# Reading a nanobody interface on a NIPSNAP protein

A tyrosine sits on a helix of our target, a NIPSNAP domain-containing protein from Sinomonas, in a site built from helices, strands and loops. The binder is a nanobody. All structures here are modeled, and every effect on binding is a prediction drawn from them, not a measurement.

Target sequence: MYRLRAVCIVQYGKFREFAGLAKRISDVCEAKGWAKPRLLVPTAGANNEAVLEFEYPDLATLEAENRSQMTDPEFMGPYRESAAYIYPQTARTEIYEDAFDIA

Starting nanobody: QVQLVESGGGVVQPGRSLRLSCAASGSISNIVIMGWYRQAPGKQRELVASITAGNGYTNYADSVKGRFTISRDNSKNTMYLQMNSLKPEDTAVYYCYALVRVGAFGGFAAFRLYWGQGTQVTVSS

Backbone model:
């Protein structure tokens, strides 16, 4: 299981606008048959951090959907619009996998 | 662009060892993870082992834990799979792969997955 995280810091007072764009991205993913992301915020953690997290069964699926998303204006449009509501220099993409070996 | 070339496959008896190599060339500084998949006839491709480029974290399929070891030699840009105590069920084509970060747009990164040509491993008496 791989988790792709698009991480950013949202400007104070702009979370509602940011979440609206994240919802548009989620709806596009659902309509296109892509992994539907979760929007995560810290209960305890970095102030105003937001994480849009995608789960994939394998790297091939992650890469194929990532490639399609990068060239899709319905996905990239809301993503680019979010720049008005975040600190753009904080935006990053991370990939995680489970590290615990629990049988 | 990254090119991956496997070597080290062959035919061996059960209980023996093989060492696979995967030489990487091209834009190798952008590799984020490398590893091995295998595919036996009539079966789905499965992950065997992976190693992250940054911190060297390794992961193994349950079927190979304790028998296989993945490693990298950064000076040769080569990844290895040491396969010990080989069993007939390890018979497959083994593919080297690399996930490469190829760009970013507004902080959303683009990735590309590269595959080697495959090398046959056959374990039979």

Numbering is sequential along each chain, not by an antibody scheme. Mutations are always in the nanobody, whose binding loops are CDR1, CDR2 and CDR3. Each candidate is made from and compared with the current lead, initially the starting design.

## Arginine in place of Asn59, tyrosine in place of Arg112

Asn59 in CDR2 hydrogen-bonds to target Glu97. Arg112 in CDR3 lies against the like-charged target Arg67. If the current lead acquires both mutations, which way would predicted binding move?

Result: Sharply downward, most likely. Arg59 gains a salt bridge with target Glu97 and a hydrogen bond to target Tyr2, but Tyr112 only grazes the target. The binder's Phe108 shifts away from target Met70 and Phe75, suggesting that a displaced CDR3 outweighs the better charge pairing.

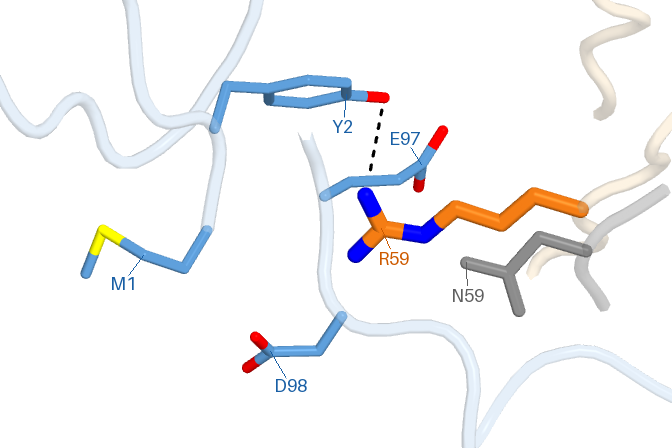
Arginine in place of Asn59 near target Tyr2 and Glu97, with the old side chain gray, the new one orange and target residues blue. Only one of the repeated predictions is pictured each time, with dashes for its possible hydrogen bonds; some don't hold up in repeat predictions, and the text doesn't count them.

## Glycine in place of Asn59, proline in place of Phe108

Asn59 bonds to target Glu97. Phe108 in CDR3 nestles against target Met70, Phe75 and the helical tyrosine, Tyr79, to which its backbone also hydrogen-bonds. Which direction does predicted affinity take?

Result: Steeply downward, with no reliable binding pose. Glycine has no side chain to bond with, and proline removes both an aromatic ring and a backbone NH. Either could be responsible.

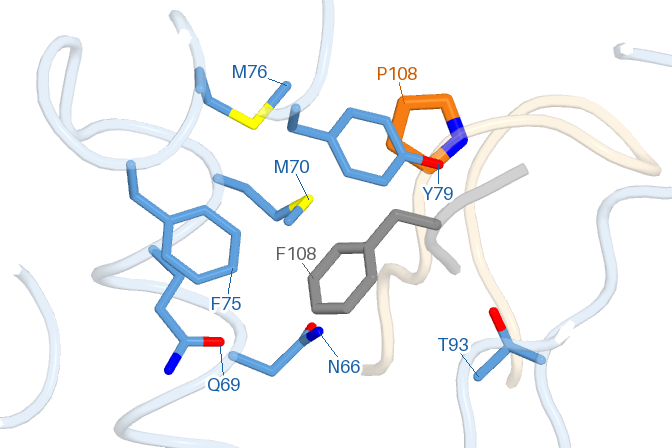
Proline in place of Phe108, with target Met70, Phe75 and Tyr79.

## Threonine in place of Ile33 and Ser50, aspartate in place of Phe111

Ile33 in CDR1 touches target Leu59, while Ser50 in CDR2 has no lasting contact. Phe111 in CDR3 rests on target Leu4, Thr93 and Ile95. Can you tell whether these mutations affect modeled binding?

Result: They seem to: it weakens greatly, and the pose becomes uncertain. A charge in that largely hydrophobic patch is a plausible cause, though not an isolated one.

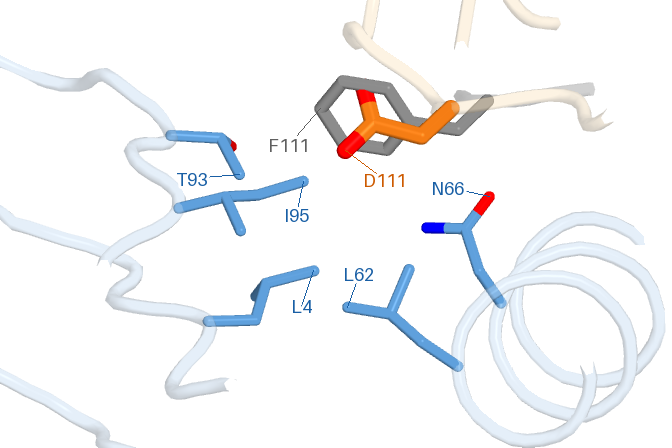
Aspartate in place of Phe111, overlaid on the current lead's pose beside target Leu4, Thr93 and Ile95.

## Serine in place of Gly107, isoleucine in place of Phe108

Gly107 in CDR3 pairs backbone to backbone with target Thr93, on a strand. Phe108 contacts target Met70, Phe75 and Tyr79. Do these mutations improve the modeled fit?

Result: No, predicted binding worsens. Ile108 keeps those three neighbors but loses the backbone bond to target Tyr79, and Ser107 keeps only part of the bonding to target Thr93. The loop's backbone may be less well seated.

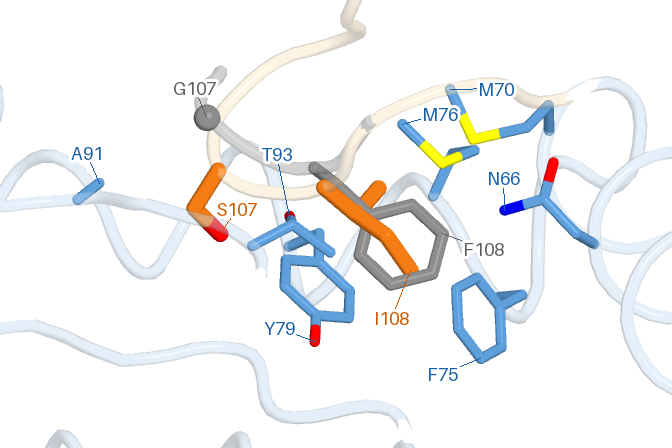
Serine in place of Gly107 and isoleucine in place of Phe108, with target Met70, Tyr79 and Thr93.

## Arginine in place of Ser50, histidine in place of Phe108

Ser50 has no regular partner, while Phe108 occupies the target's Met70, Phe75 and Tyr79 pocket. What is the expected binding outcome?

Result: Probably much diminished binding. Yet Arg50 bonds to target Tyr2 and Glu97, and His108 stays in the pocket, adding hydrogen bonds to target Asn66 and Gln69. Its backbone bond to target Tyr79 disappears, and burying a more polar ring may cost more than the new bonds repay.

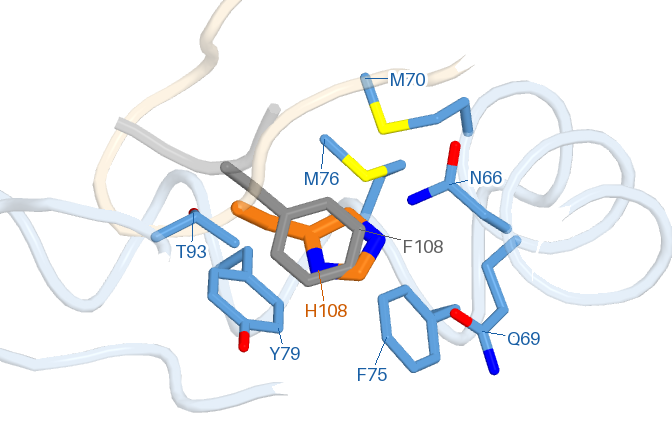
Histidine in place of Phe108, with target Asn66, Gln69, Met70 and Tyr79.

## Glutamate in place of Gly106, valine in place of Phe108, glycine in place of Leu113

In CDR3, Gly106 brushes target Tyr79 and Ala91, Phe108 sits in the pocket, and Leu113 leans on target Ala60 and Glu63. Were the current lead to take these mutations, where would predicted binding go?

Result: Far downward, most likely. Glu106 forms a salt bridge with target Arg80, but Val108 loses target Phe75, Gly113 hardly touches anything, and backbone bonds to target Thr93 are lost. Shrinking two hydrophobic side chains probably loosens the loop.

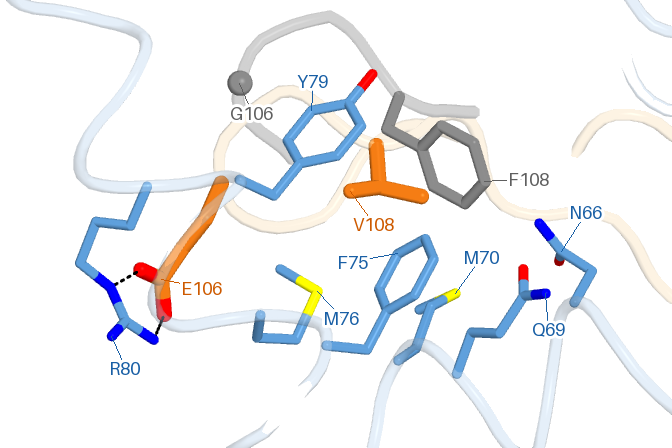
Glutamate in place of Gly106 and valine in place of Phe108, with target Phe75, Tyr79 and Arg80.

## Phenylalanine in place of Gly107, leucine in place of Phe108

Gly107 bonds to target Thr93, and Phe108 both contacts and bonds to target Tyr79. Which way does computed affinity move?

Result: Nowhere; it stays about level, and the current lead stands. Phe107 reaches target Ala6, Phe18, Leu52, Tyr79 and Ile86, while Leu108 keeps the pocket and its backbone bond. The added packing may be offset by lost backbone pairing with target Thr93.

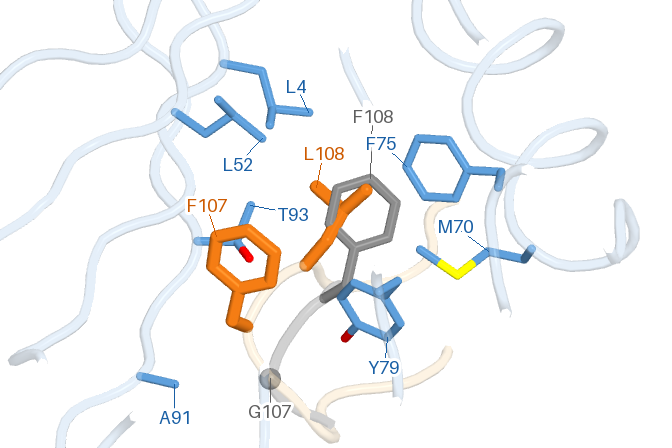
Phenylalanine in place of Gly107 and leucine in place of Phe108, with target Leu52, Phe75, Tyr79 and Thr93.

## Glutamine in place of Arg101, glutamate in place of Arg112

Arg101 in CDR3 hydrogen-bonds to the backbone of target Thr93, and Arg112 lies beside target Arg67. Would you say these mutations affect predicted binding?

Result: They appear to: it weakens severely, leaving no trustworthy pose. Glutamate ought to suit a neighboring arginine, so simple charge matching does not explain this.

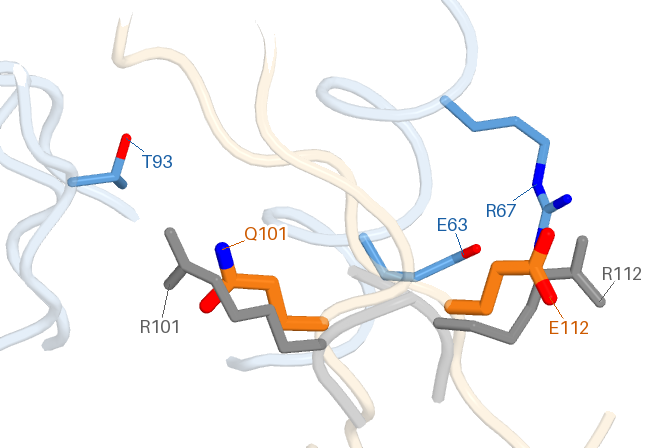
Glutamine in place of Arg101 and glutamate in place of Arg112, with target Glu63, Arg67 and Thr93.

## Glycine in place of Ser50, proline in place of Ala110, isoleucine in place of Leu113

Ser50 makes no steady contact. In CDR3, Ala110 touches target Met70, and Leu113 touches target Ala60 and Glu63. Do these mutations improve complementarity?

Result: No, expected binding is far worse, and the placement is doubtful. Proline may distort a stretch where the binder's Ala109 and Phe111 both make backbone bonds to target Asn66.

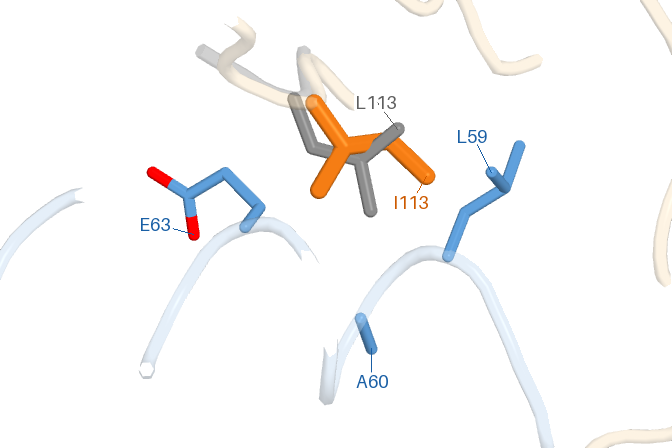
Isoleucine in place of Leu113, overlaid on the current lead's pose beside target Leu59, Ala60 and Glu63.

## Arginine in place of Gly106, lysine in place of Gly107

Gly106 skims target Tyr79 and Ala91, and Gly107 pairs with target Thr93. What should we expect of binding?

Result: Probably a large loss, with no convincing pose. Two positive charges may be unwelcome near target Arg80 and the hydrophobic surface that position 107 can reach.

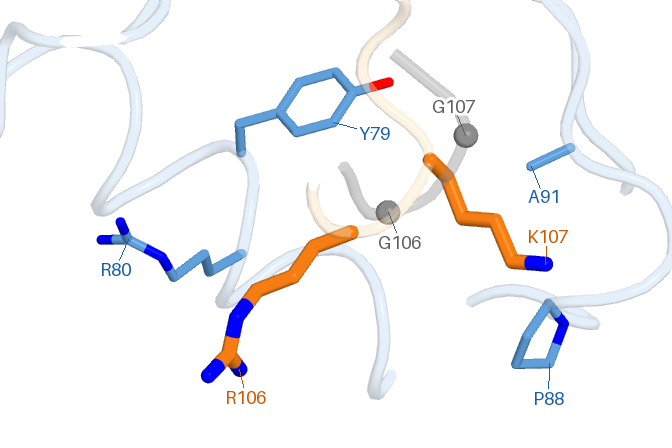
Arginine in place of Gly106 and lysine in place of Gly107, with target Tyr79, Arg80 and Ala91.

## Arginine in place of Ala109, lysine in place of Arg112

Ala109 sits against target Thr93, its backbone bonding to that residue and target Asn66. Arg112 touches target Arg67. Suppose the current lead gains both mutations: how would modeled binding move?

Result: Strongly downward, most likely, and no pose is dependable. Arginine may not fit alanine's space, although every candidate replacing Arg112 has also fared badly.

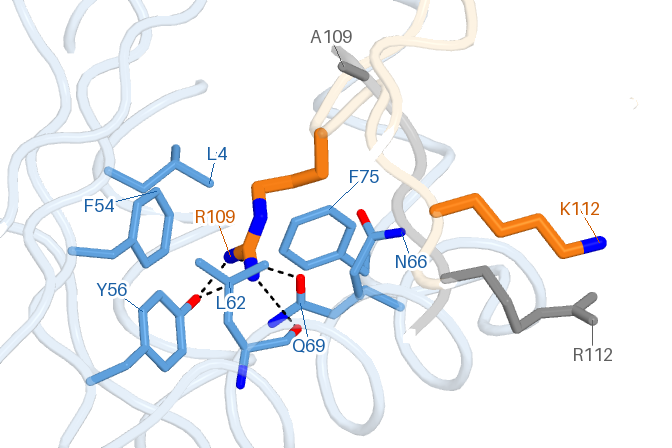
Arginine in place of Ala109 and lysine in place of Arg112, with target Leu4, Phe54, Leu62 and Asn66.

## Isoleucine in place of Thr52, serine in place of Ala104

Neither Thr52 in CDR2 nor Ala104 in CDR3 keeps in contact with the target. Which direction does predicted affinity go?

Result: Upward, and this becomes the current lead. Ile52 settles against target Glu97, perhaps along the nonpolar part of its side chain. Ser104 still has no steady partner, so isoleucine is the likelier contributor, though it is not tested alone.

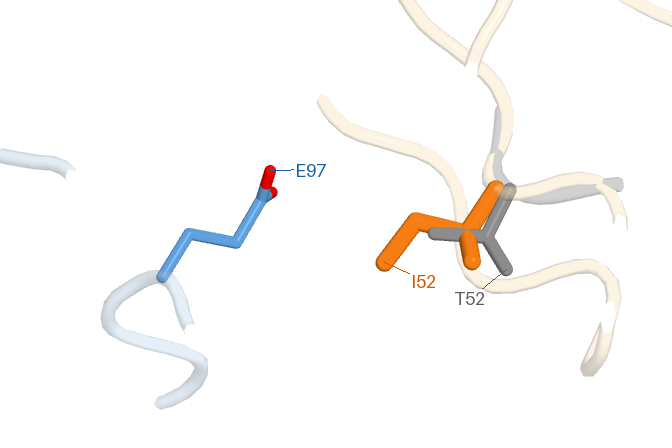
Isoleucine in place of Thr52, with target Glu97.

## Proline in place of Gly107, leucine in place of Phe108

Gly107 pairs with the backbone of target Thr93, and Phe108 lies in the pocket beside target Tyr79. Do you think these mutations affect computed binding?

Result: They seem to: it weakens. Leu108 holds the pocket and Pro107 meets target Ala6, Tyr79, Ile86 and Ala91, but the backbone pairing goes. Leucine accompanied an even result earlier, so proline may compensate for that loss less well than phenylalanine.

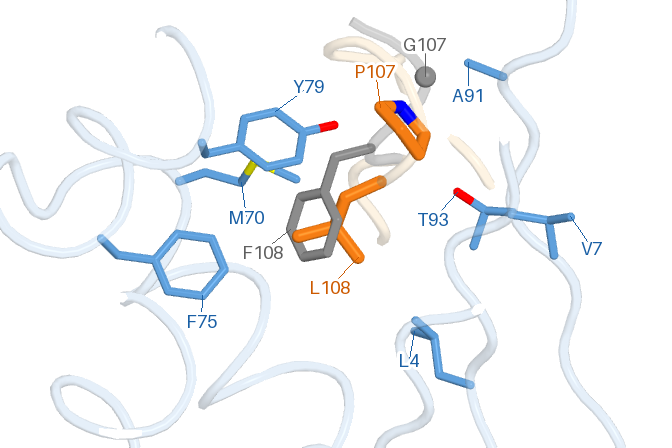
Proline in place of Gly107 and leucine in place of Phe108, with target Phe75, Tyr79, Ala91 and Thr93.

## Phenylalanine in place of Leu99, tyrosine in place of Phe108, leucine in place of Ala110

Leu99 in CDR3 touches target Leu59 and Glu63. Phe108 contacts target Met70, Phe75 and Tyr79, and Ala110 also touches that methionine. Do these mutations give a better modeled fit?

Result: Yes, predicted binding improves, and all three join the current lead. Phe99 meets target Leu59, Leu62 and Ile95, and Leu110 stays on target Met70. Tyr108 keeps the pocket and backbone bond while adding a hydrogen bond to target Gln69. Fuller packing probably helps, but the credit cannot be divided.

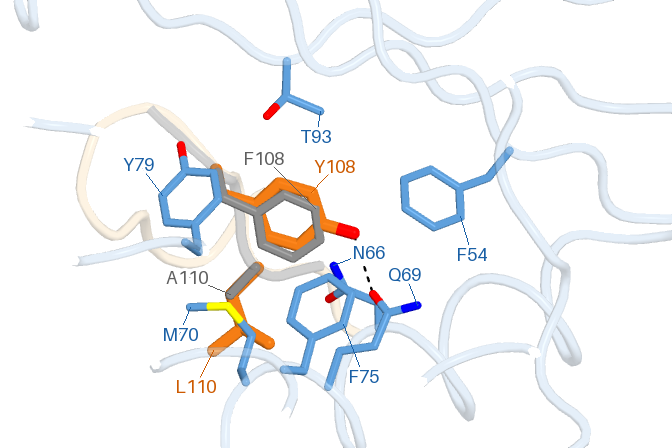
Tyrosine in place of Phe108 and leucine in place of Ala110, with target Gln69, Met70, Phe75 and Tyr79.

## Phenylalanine in place of Ile33, leucine in place of Phe99

Ile33 and Phe99 both rest on target Leu59, and Phe99 also reaches target Leu62 and Ile95. What binding outcome is expected?

Result: Probably much weaker binding. Phe33 spreads over target Tyr2, Leu59 and Ile95, while Leu99 scarcely reaches the surface. A ring from CDR1 seems a poor substitute for one at position 99, and may crowd the patch.

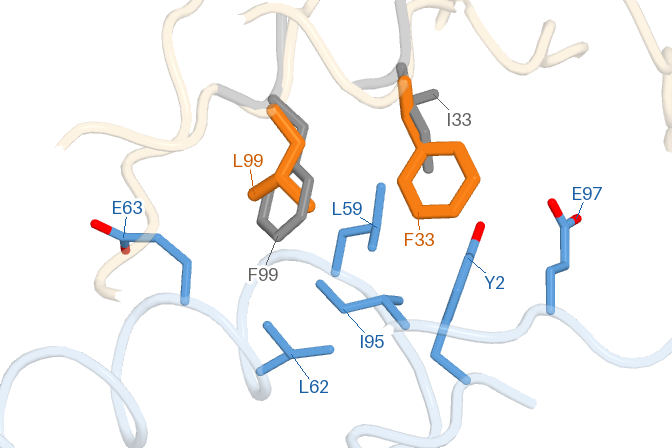
Phenylalanine in place of Ile33 and leucine in place of Phe99, with target Tyr2, Leu59, Leu62 and Ile95.

## Phenylalanine in place of Tyr57, leucine in place of Gly106

Tyr57 in CDR2 has no consistent contact, and the backbone of Gly106 now bonds to target Tyr79. If the current lead takes both mutations, which way would predicted binding move?

Result: Upward, most likely, and both are kept. Phe57 touches target Ala99, while Leu106 retains the backbone bond and adds side-chain contact with target Tyr79. Either gain in nonpolar contact could account for it.

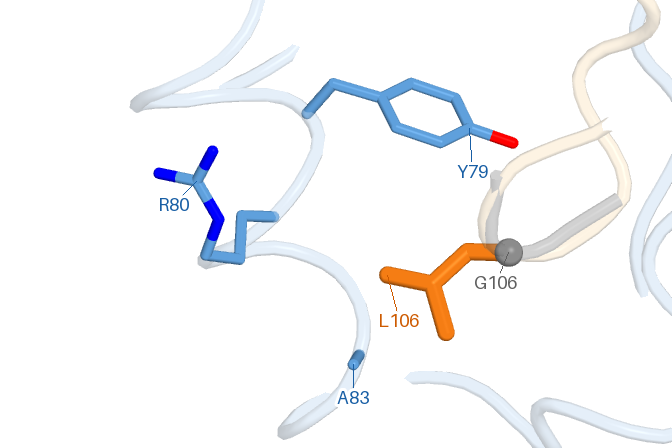
Leucine in place of Gly106, with target Tyr79, Arg80 and Ala83.

## What this target wants

That candidate is the best overall, with a confidently modeled interface and far better predicted binding than the start. It carries the new Ile52, Phe57, Phe99, Ser104, Leu106, Tyr108 and Leu110.

Final nanobody: QVQLVESGGGVVQPGRSLRLSCAASGSISNIVIMGWYRQAPGKQRELVASIIAGNGFTNYADSVKGRFTISRDNSKNTMYLQMNSLKPEDTAVYYCYAFVRVGSFLGYALFRLYWGQGTQVTVSS

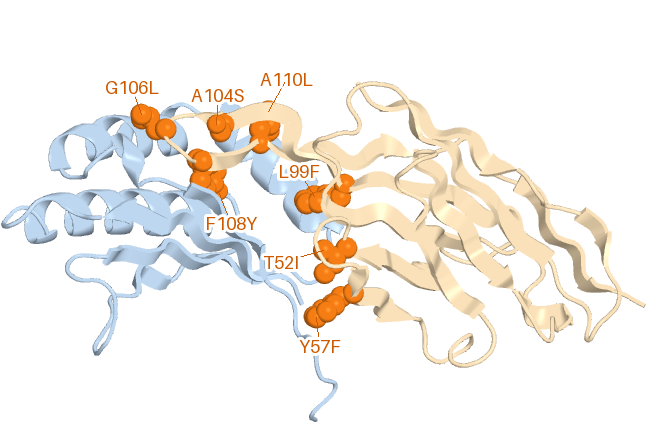
The final complex, with the target pale blue, the binder pale orange and side chains that differ from the start as orange spheres.

The predictions favor an interface carried by CDR3. At binder position 108 they favor a large, mostly hydrophobic side chain against target Met70, Phe75 and Tyr79, with tyrosine also reaching target Gln69. Small residues at binder positions 107 and 109 go with intact backbone bonds to target Thr93 and Asn66.

Around this core, the favored binder has aromatic rings at 99 and 111 near target Ile95, and leucines at 106, 110 and 113 against the helices. Ile33 covers target Leu59, and CDR2 adds nonpolar contact through Ile52 and Phe57.

The predictions argue against prolines or new charges from binder positions 106 to 111, and against replacing Arg112 merely because it neighbors a like charge. Since these mutations all come in combinations, each warning is provisional. Even so, every candidate with a new salt bridge is predicted to bind worse, while the gains come from adding hydrophobic contact around a preserved CDR3 backbone.